# Designing an antibody Fv against a Streptomyces STAS domain protein

The target is a STAS domain-containing protein from Streptomyces, possibly one domain of it. Its site combines helices and loops, with hydrophobic side chains among charged ones.

Target sequence: MSLPSYPLAGRRVIKVYDVIDIGTMARVESELFPLIRDCSARGVVIDLHAPLLTSTGIDLLLAARDLAVRHGLAWSVVARRPAPHRVTAITGTTYALGLCADLKDALRIATPPTGRC

Starting Fv: VH: QVQLQQSGPGLVKPSQTLSLTCGISGDSIPGSIILDNWLRQSPSRGLEWLGRTLVSDNPRNDYAVSMKSRITINPDTSRNQFSLQLNSVTPEDTAVYYCARIELDVDEDEYRLYAVWGRGTLVTVSS VL: QSVLTQPPSASGTPGQRVTISCSGSSSNIGSSGVNWYQQVPGKPPKLLIYYNDDRPSGVSDRFSGSKSGTSASLAISGLQSEDEADYYCEAWDDSLSGIVFGGGTKLTVL

Predicted starting complex, target first:
């Protein structure tokens, strides 16, 4: 029932395949937030495979980021699909979300984030 | 479609607080990403962004660095409006103030951005 | 001083093509999408181009945008007298955590 996750280079990589929207947000939150609260690594990377980023998705990811920061964890998001990159570029939310093009860039981010990927 | 109606005083004395309200009428696109902005324009400074709210259950505000110490933007979804407060104004704050709603409607293969601006409110800061 | 640099003026004759440049940096145009606005005197700005080269509904395909590196360009083909206006570029700046504008370009149709 938990989101797929694995360790990489001192981070917990958590994979999200579903579009985060009104219909999925409660389940994604219930699976994601415990992984962040109980994380023993130095940080979290959200490996976002979802084809879309909605306003609900931005909201949930920002809440997850705030939780990670409260726990002293590094935070980044890797978006695999083009639409999330366009959405964050158009809305100017790339830095707030910690959005990166790939895992290499995501793994360079220190705690807390101090720049763009 | 969405329309914006601005209200607020056109004259404010130095050191007082400038307060403006932007009313929103019409239907937003369901599921769109909504950003509600305040901007201003003057001959000396041109077009300036002041700040915005990402409209959601957990709103996030971004403020221009130059304004952070003096500005507050308050969404009020129950009244379909959002407001600007700018504290400790000086004559350099004299400008036409605009509110603007940006909506981004996205699916996997397409996206559309809609932008609606208020008509503007001239605010003069003078004794 | 505007964060984004535009020429203060541009001109052309009806039917011609005019371009307006916008110069920024790696923290804004180099990392973010560029929007363009048209402002007719006495009116608020109107969105012409968003995310470098996309047009909102109702904007003529005579308007096109492009971006290369840290610079952007607005092109107006088939110039018409109603194109006479001020034009502004705009982008999000990561280092300032906010939206930045160009100083505007006054386009005159001769």
């Amino acid at each position: 029932m938990s989101l797929p996750s694995y360790p990489l280079a001192g981070r917990r990589v958590i994979k999200v395949y579903d579009v985060i929207d009104i219909g999925t947000m409660a389940r994604v939150e219930s699976e994601l937030f415990p992984l962040i609260r109980d994380c023993s690594a130095r940080g979290v990377v959200i490996d976002l495979h979802a084809p879309l980023l909605t306003s609900t998705g931005i909201d949930l990811l920002l809440a997850a980021r705030d939780l990670a920061v409260r726990h002293g964890l590094a935070w980044s998001v890797v978006a695999r699909r083009p639409a999330p990159h366009r959405v964050t570029a158009i809305t100017g939310t790339t830095y707030a979300l910690g959005l990166c093009a790939d895992l290499k860039d995501a793994l360079r981010i220190a705690t807390p984030p101090t720049g763009r990927c | 479609q969405v329309q914006l109606q601005q209200s607020g005083p056109g004259l404010v004395k130095p050191s007082q607080t400038l307060s403006l309200t932007c009313g929103i009428s019409g239907d937003s696109i369901p599921g769109s990403i909504i950003l509600d902005n305040w901007l201003r324009q003057s001959p000396s400074r041109g077009l300036e962004w002041l700040g915005r709210t990402l409209v959601s259950d957990n709103p996030r505000n971004d403020y221009a660095v130059s304004m952070k110490s003096r500005i507050t933007i308050n969404p009020d979804t129950s009244r379909n409006q959002f407001s600007l407060q700018l504290n400790s104004v000086t004559p350099e704050d004299t400008a036409v103030y605009y509110c603007a709603r940006i909506e981004l409607d996205v699916d996997e293969d397409e996206y559309r951005l809609y932008a609606v601006w208020g008509r503007g409110t001239l605010v003069t800061v003078s004794s | 001083q505007s964060v984004l640099t535009q020429p203060p003026s541009a001109s052309g004759t009806p039917g011609q093509r005019v371009t307006i440049s916008c110069s920024g940096s790696s923290s804004n145009i180099g990392s973010s999408g560029v929007n363009w606005y048209q402002q007719v005197p006495g009116k608020p700005p109107k969105l012409l181009i968003y995310y470098n080269d996309d047009r909102p509904s109702g904007v003529s395909d005579r308007f096109s945008g492009s971006k290369s590196g840290t610079s952007a360009s607005l092109a107006i083909s088939g110039l018409q007298s109603e194109d006479e206006a001020d034009y502004y570029c705009e982008a999000w700046d990561d280092s300032l955590s906010g939206i930045v504008f160009g100083g505007g370009t006054k386009l005159t149709v001769l």

All structures and outcomes here are computational predictions, not assay results. H: and L: mark the binder's heavy and light chains, target residues have no prefix, and numbering is sequential along each chain. Each candidate modifies the current lead, initially the starting Fv, and only improvements carry forward.

## 1. H:G31S, H:L54I and L:D94Q

Q: H:Gly31 grazes Ser55, H:Leu54 grazes Ile58 and Leu62, and L:Asp94 forms a salt bridge with Arg116. Do these substitutions compromise predicted binding?

A: Yes, predicted binding suffers greatly. No reliable pose emerges. Losing the salt bridge may contribute, but no substitution is isolated.

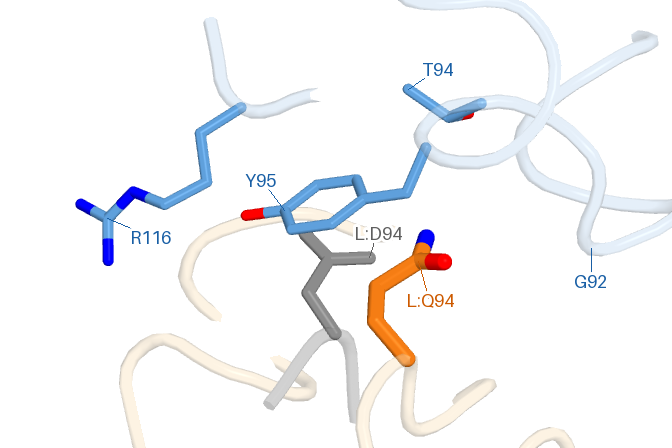
L:D94Q near Arg116, with the old side chain gray, the new one orange and target residues blue. Here and below, any dashes link polar atoms that lie close in one sampled model; only those that persist from model to model count as bonds in the text.

## 2. H:V106P

Q: H:Val106 in CDR-H3 rests against Val87. Is the proline variant modelled as a poorer binder than the current lead?

A: Yes, it is predicted to be much poorer. It has no dependable pose; proline may distort the loop.

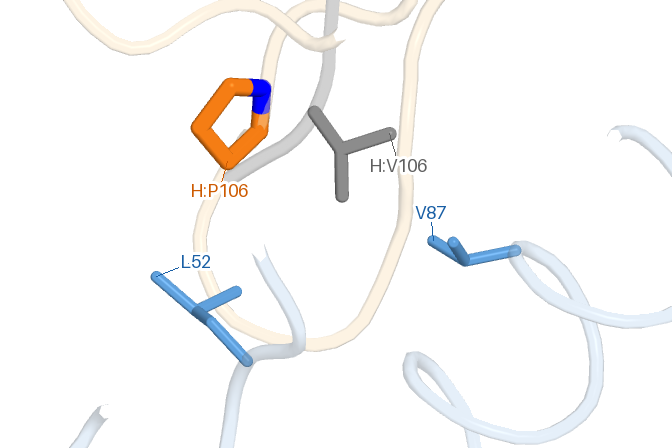
H:V106P beside Leu52 and Val87.

## 3. H:R60W

Q: H:Arg60 in CDR-H2 lies against Leu62. Would the tryptophan variant be expected to bind less well?

A: Yes, far weaker binding is predicted. The complex cannot be modelled confidently. Perhaps a rigid ring fits badly where flexible arginine lies.

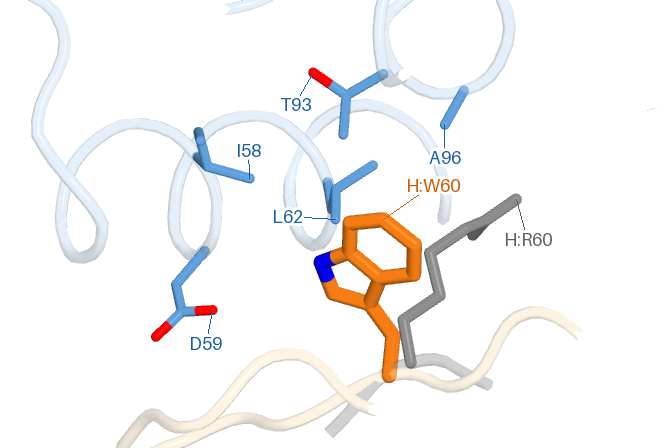
H:R60W near Ile58, Asp59 and Leu62.

## 4. H:I33T

Q: H:Ile33 in CDR-H1 nestles against Thr54, Ser55 and Ile58. Imagine threonine there: how would computed affinity compare?

A: Predicted affinity is much lower. With no reliable pose, lost hydrophobic packing is only an inference.

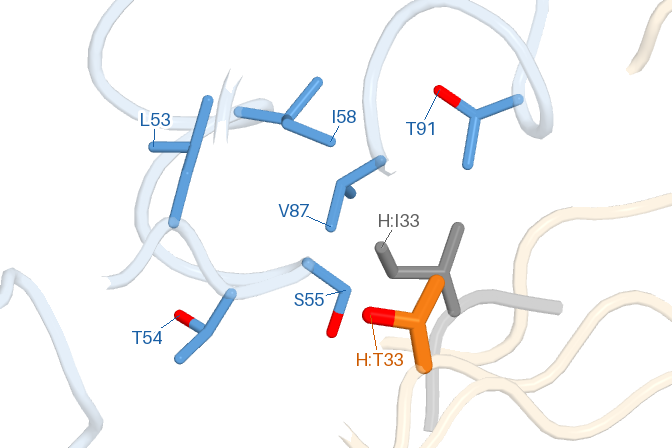
H:I33T beside Thr54, Ser55 and Ile58.

## 5. H:L54D

Q: H:Leu54 in CDR-H2 only brushes Ile58 and Leu62. Could you check whether aspartate is predicted to make a better binder?

A: It makes a far poorer one in the prediction. No convincing pose appears, possibly because a charge is costly beside these hydrophobic residues.

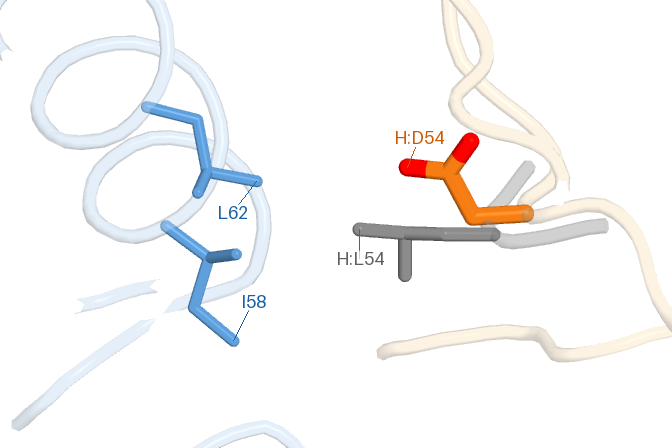
H:L54D laid onto the earlier design's pose, near Ile58 and Leu62.

## 6. H:D57W, H:E108Y and L:W92T

Q: H:Asp57 has no steady contact, and L:Trp92 rests on Gly92. H:Glu108 contacts Pro51 and Leu52, pairs with Arg81 and makes a backbone hydrogen bond to Arg86. Would this candidate outcompete the current lead?

A: No, it is predicted to lose. H:Trp57 meets Met25, Thr56 and Asp59, and H:Leu54 settles against Ile58. H:Tyr108 keeps Pro51 and Leu52 but loses both arginines, while L:Thr92 scarcely reaches Gly92. These losses may together outweigh the added packing.

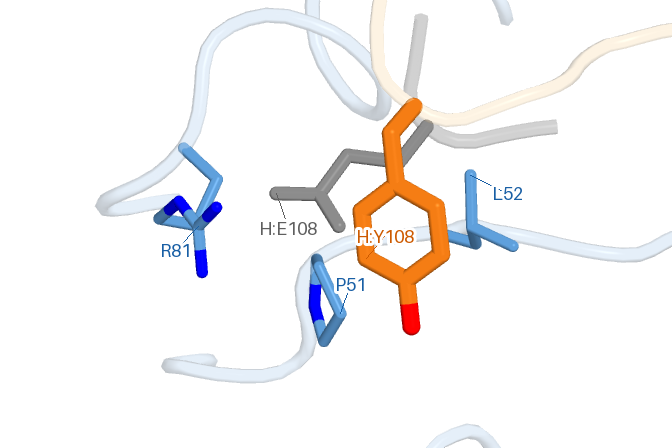
H:E108Y beside Pro51, Leu52 and Arg81.

## 7. H:R52A, H:R60F and H:E108D

Q: H:Arg52 hydrogen-bonds to the backbone of Thr91 and Gly92, H:Arg60 contacts Leu62, and H:Glu108 pairs with Arg81. Do these substitutions compromise predicted binding?

A: Yes, severely, according to the prediction. No trustworthy pose results. Alanine cannot make arginine's hydrogen bonds, though any of the substitutions could be responsible.

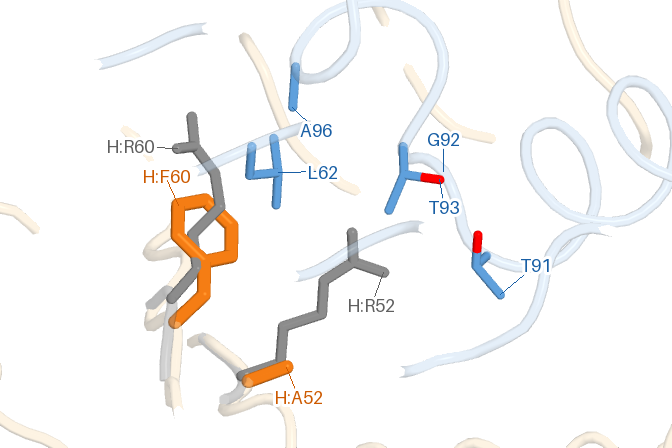
H:R60F and H:R52A laid onto the earlier design's pose, near Leu62, Thr91 and Gly92.

## 8. H:S56T, H:D107L and L:S31A

Q: H:Ser56 hydrogen-bonds to Asp59, H:Asp107 skims Leu52, and L:Ser31 skims Arg116. Is this candidate modelled as a poorer binder?

A: No, it is predicted to bind better and becomes the current lead. H:Thr56 keeps the hydrogen bond and adds packing against Asp59, although H:Asp57 now sits near that like charge. H:Leu107 still skims Leu52, and L:Ala31 has no steady contact. Threonine's methyl may help, but its effect is not isolated.

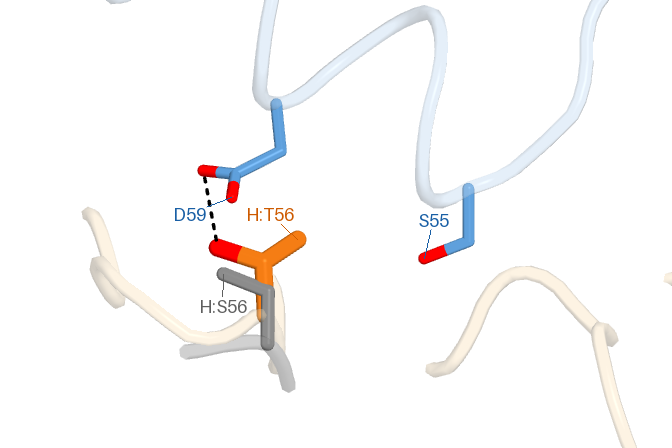
H:S56T beside Ser55 and Asp59.

## 9. L:S32N

Q: L:Ser32 in CDR-L1 has no steady target contact. Would the asparagine variant be expected to bind less well?

A: No, better binding is predicted, and the substitution carries forward. L:Asn32 lightly touches Ala89 and Thr94, while H:Tyr111 loses a hydrogen bond to Arg86. These contacts do not explain the gain.

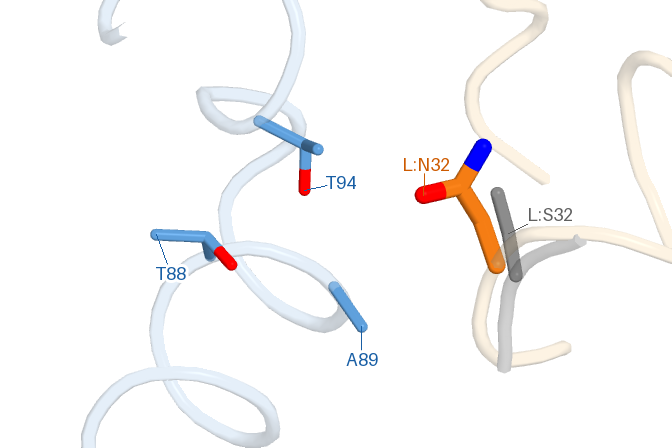
L:S32N near Thr88, Ala89 and Thr94.

## 10. H:I33S

Q: H:Ile33 sits against Thr54, Ser55 and Ile58. Imagine only serine differs here: how would predicted affinity compare?

A: Computed affinity is far lower. As with threonine, the pose is unresolved, suggesting a need for hydrophobic bulk.

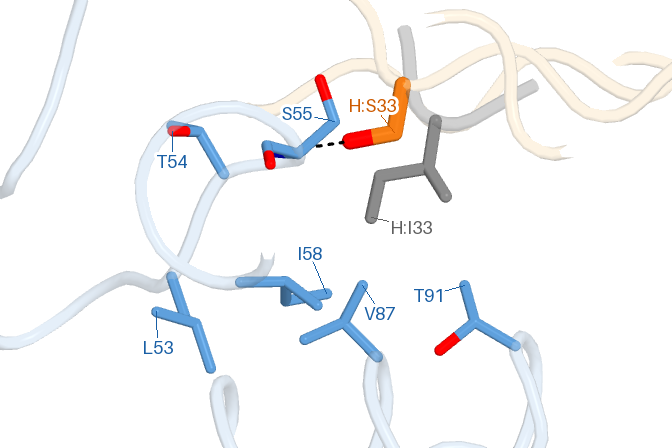
H:I33S beside Thr54, Ser55 and Ile58.

## 11. H:S32A, H:Y111I and L:W92F

Q: H:Ser32 brushes Ser55, H:Tyr111 lies against Arg86 and Ile90, and L:Trp92 covers Gly92. Could you check whether this candidate is expected to bind better?

A: It is predicted to be on par, so the current lead stays. H:Ala32 and L:Phe92 preserve the old contacts, H:Ile111 adds Val87, and L:Asn32 gains a hydrogen bond to Arg116. The substitutions may be neutral or may offset one another.

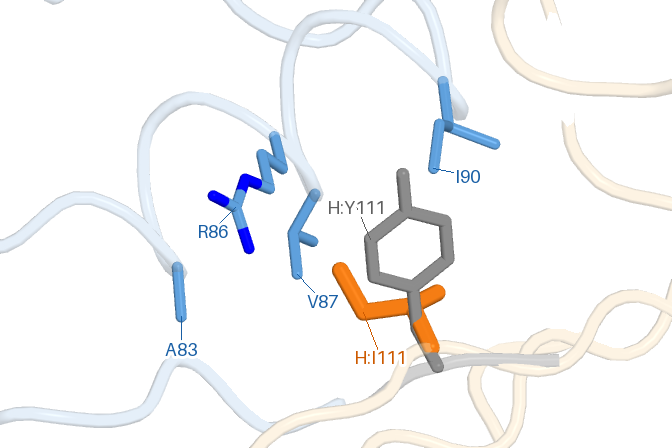
H:Y111I beside Arg86, Val87 and Ile90.

## 12. H:L54G

Q: H:Leu54 lightly contacts Ile58 and Leu62. Would the glycine variant outcompete the current lead?

A: No, it is expected to lose badly. H:Gly54 has no steady contact, H:Ile33 loses Ile58, and H:Arg52 loses its bond to Gly92, although the light chain gains contacts with Ala89 and Gly92. Leucine may support neighbouring binder residues.

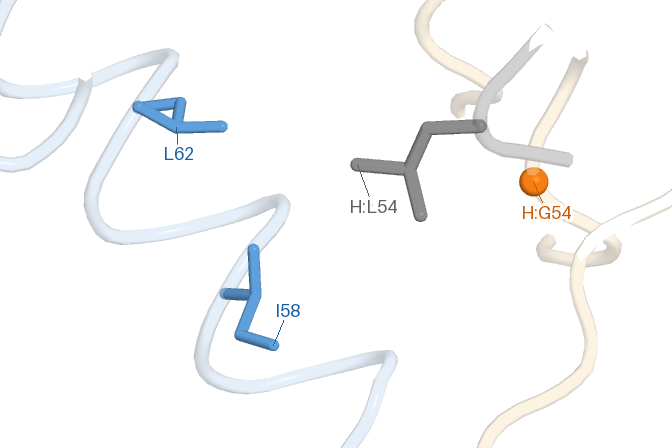
H:L54G near Ile58 and Leu62.

## 13. L:W92Y

Q: L:Trp92 in CDR-L3 lies over Gly92. Does tyrosine compromise predicted binding?

A: Yes, predicted binding weakens. L:Tyr92 still covers Gly92, and packing grows elsewhere, at Val87, Ser55 and Arg116, so the contacts leave the decline unexplained.

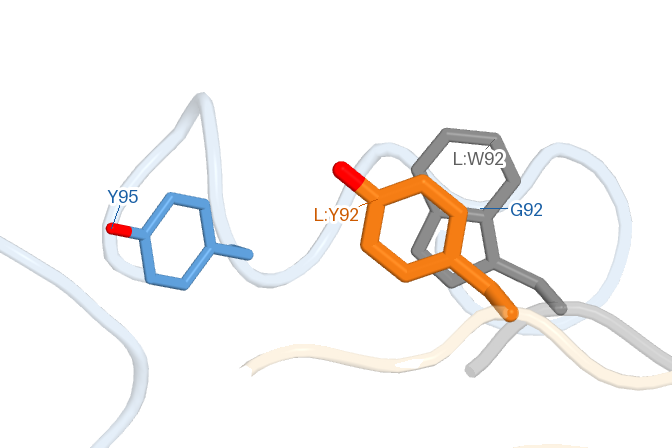
L:W92Y beside Gly92 and Tyr95.

## 14. L:W92L

Q: Leucine replaces the L:Trp92 ring that rests on Gly92. Is this variant predicted to be a poorer binder?

A: Yes, it is modelled as far poorer. L:Leu92 hardly reaches Gly92. A broad, flat ring probably suits the exposed backbone at glycine better.

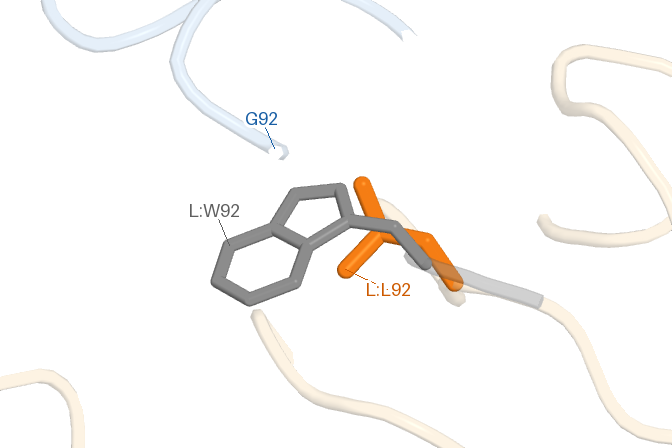
L:W92L beside Gly92.

## 15. H:N58Y

Q: H:Asn58 in CDR-H2 hydrogen-bonds to Asp59. Would the tyrosine variant be expected to bind less well?

A: Yes, weaker binding is predicted. H:Tyr58 leans on Asp59 without that bond, and L:Tyr51 loses Arg86, though H:Arg60 gains a bond to the Leu62 backbone and H:Glu108 a salt bridge with Arg81. Asp59 seems to prefer a polar partnership to packing alone.

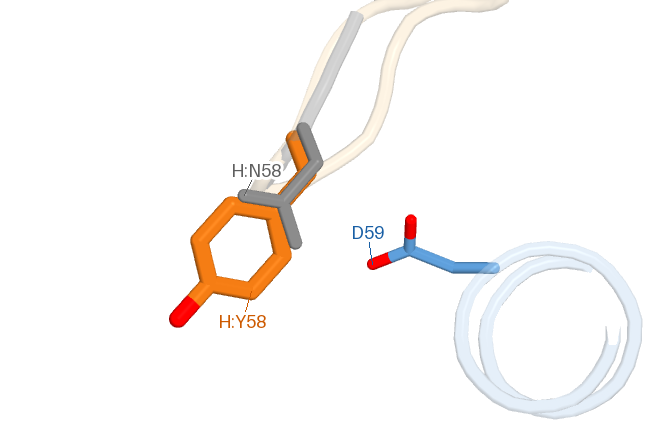
H:N58Y beside Asp59.

## 16. H:N58R

Q: Imagine arginine replacing H:Asn58, the hydrogen-bond partner of Asp59. How would computed affinity compare?

A: Predicted affinity is higher, making this the current lead. H:Arg58 forms a salt bridge and a backbone hydrogen bond with Asp59 and lies against it and Ala63. L:Asn32 also bonds to Arg116. Complementing the acidic helix's charge probably helps.

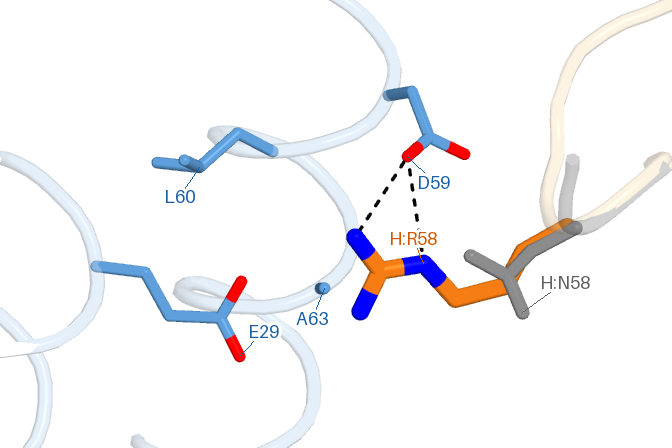
H:N58R near Glu29, Asp59 and Ala63.

## 17. H:R60N, H:Y111I and L:W92R

Q: H:Arg60 contacts Leu62 and pairs with Asp66, H:Tyr111 meets Arg86 and Ile90, and L:Trp92 covers Gly92 and bonds to its backbone. Could you check whether this candidate is expected to bind better?

A: It is predicted to bind far worse. H:Asn60 loses the salt bridge and L:Arg92 the hydrogen bond, while H:Ile111 adds Val87. H:Ile33 trades Ile58 and Thr91 for Val87, and H:Arg52 loses its Gly92 bond. The lost polar contacts may matter, but blame cannot be assigned singly.

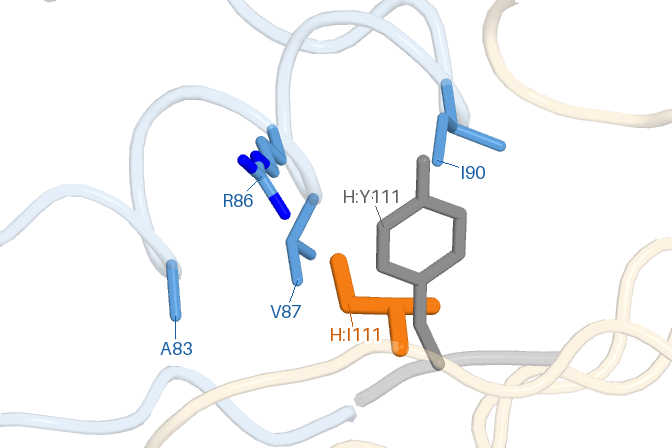
H:Y111I near Arg86, Val87 and Ile90.

## The overall best design

The best design carries H:S56T, H:N58R, H:D107L, L:S31A and L:S32N. It has a confidently modelled interface and is predicted to bind far better than the starting Fv.

Final Fv: VH: QVQLQQSGPGLVKPSQTLSLTCGISGDSIPGSIILDNWLRQSPSRGLEWLGRTLVTDRPRNDYAVSMKSRITINPDTSRNQFSLQLNSVTPEDTAVYYCARIELDVLEDEYRLYAVWGRGTLVTVSS VL: QSVLTQPPSASGTPGQRVTISCSGSSSNIGANGVNWYQQVPGKPPKLLIYYNDDRPSGVSDRFSGSKSGTSASLAISGLQSEDEADYYCEAWDDSLSGIVFGGGTKLTVL

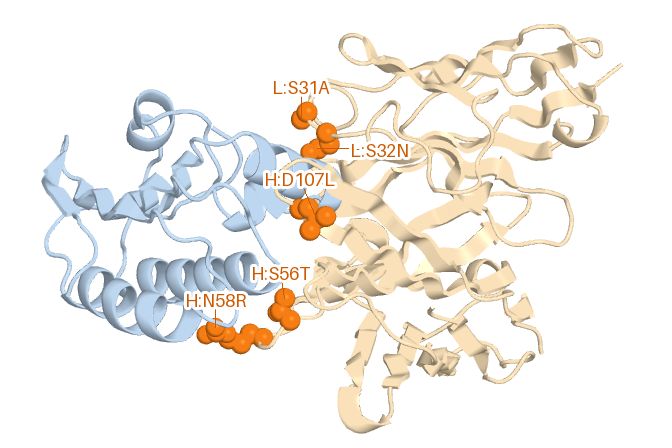
The whole final complex, with the target pale blue, the binder pale orange and side chains that differ from the start as orange spheres.

## What this target wants

Along the acidic helix, the predictions favor hydrogen-bond donors and positive charge: H:Thr56 and H:Arg58 at Asp59, and H:Arg60 at Asp66. Near Ile58 they favor hydrophobic bulk at H:Ile33 and H:Leu54, even though the leucine makes little direct contact.

At Gly92 they favor L:Trp92, with H:Arg52 also bonding to the backbone; phenylalanine appears tolerated at L:92, but is tested only in combination. H:Leu104, H:Val106, H:Tyr111 and L:Tyr51 cover the patch around Val87 and Ile90 with nonpolar surface, while L:Asn32 and L:Asp94 give Arg116 polar and acidic partners.

The predictions disfavor small polar residues at H:33, aspartate or glycine at H:54, tyrosine at H:58, tryptophan at H:60, proline at H:106, and leucine or, less severely, tyrosine at L:92.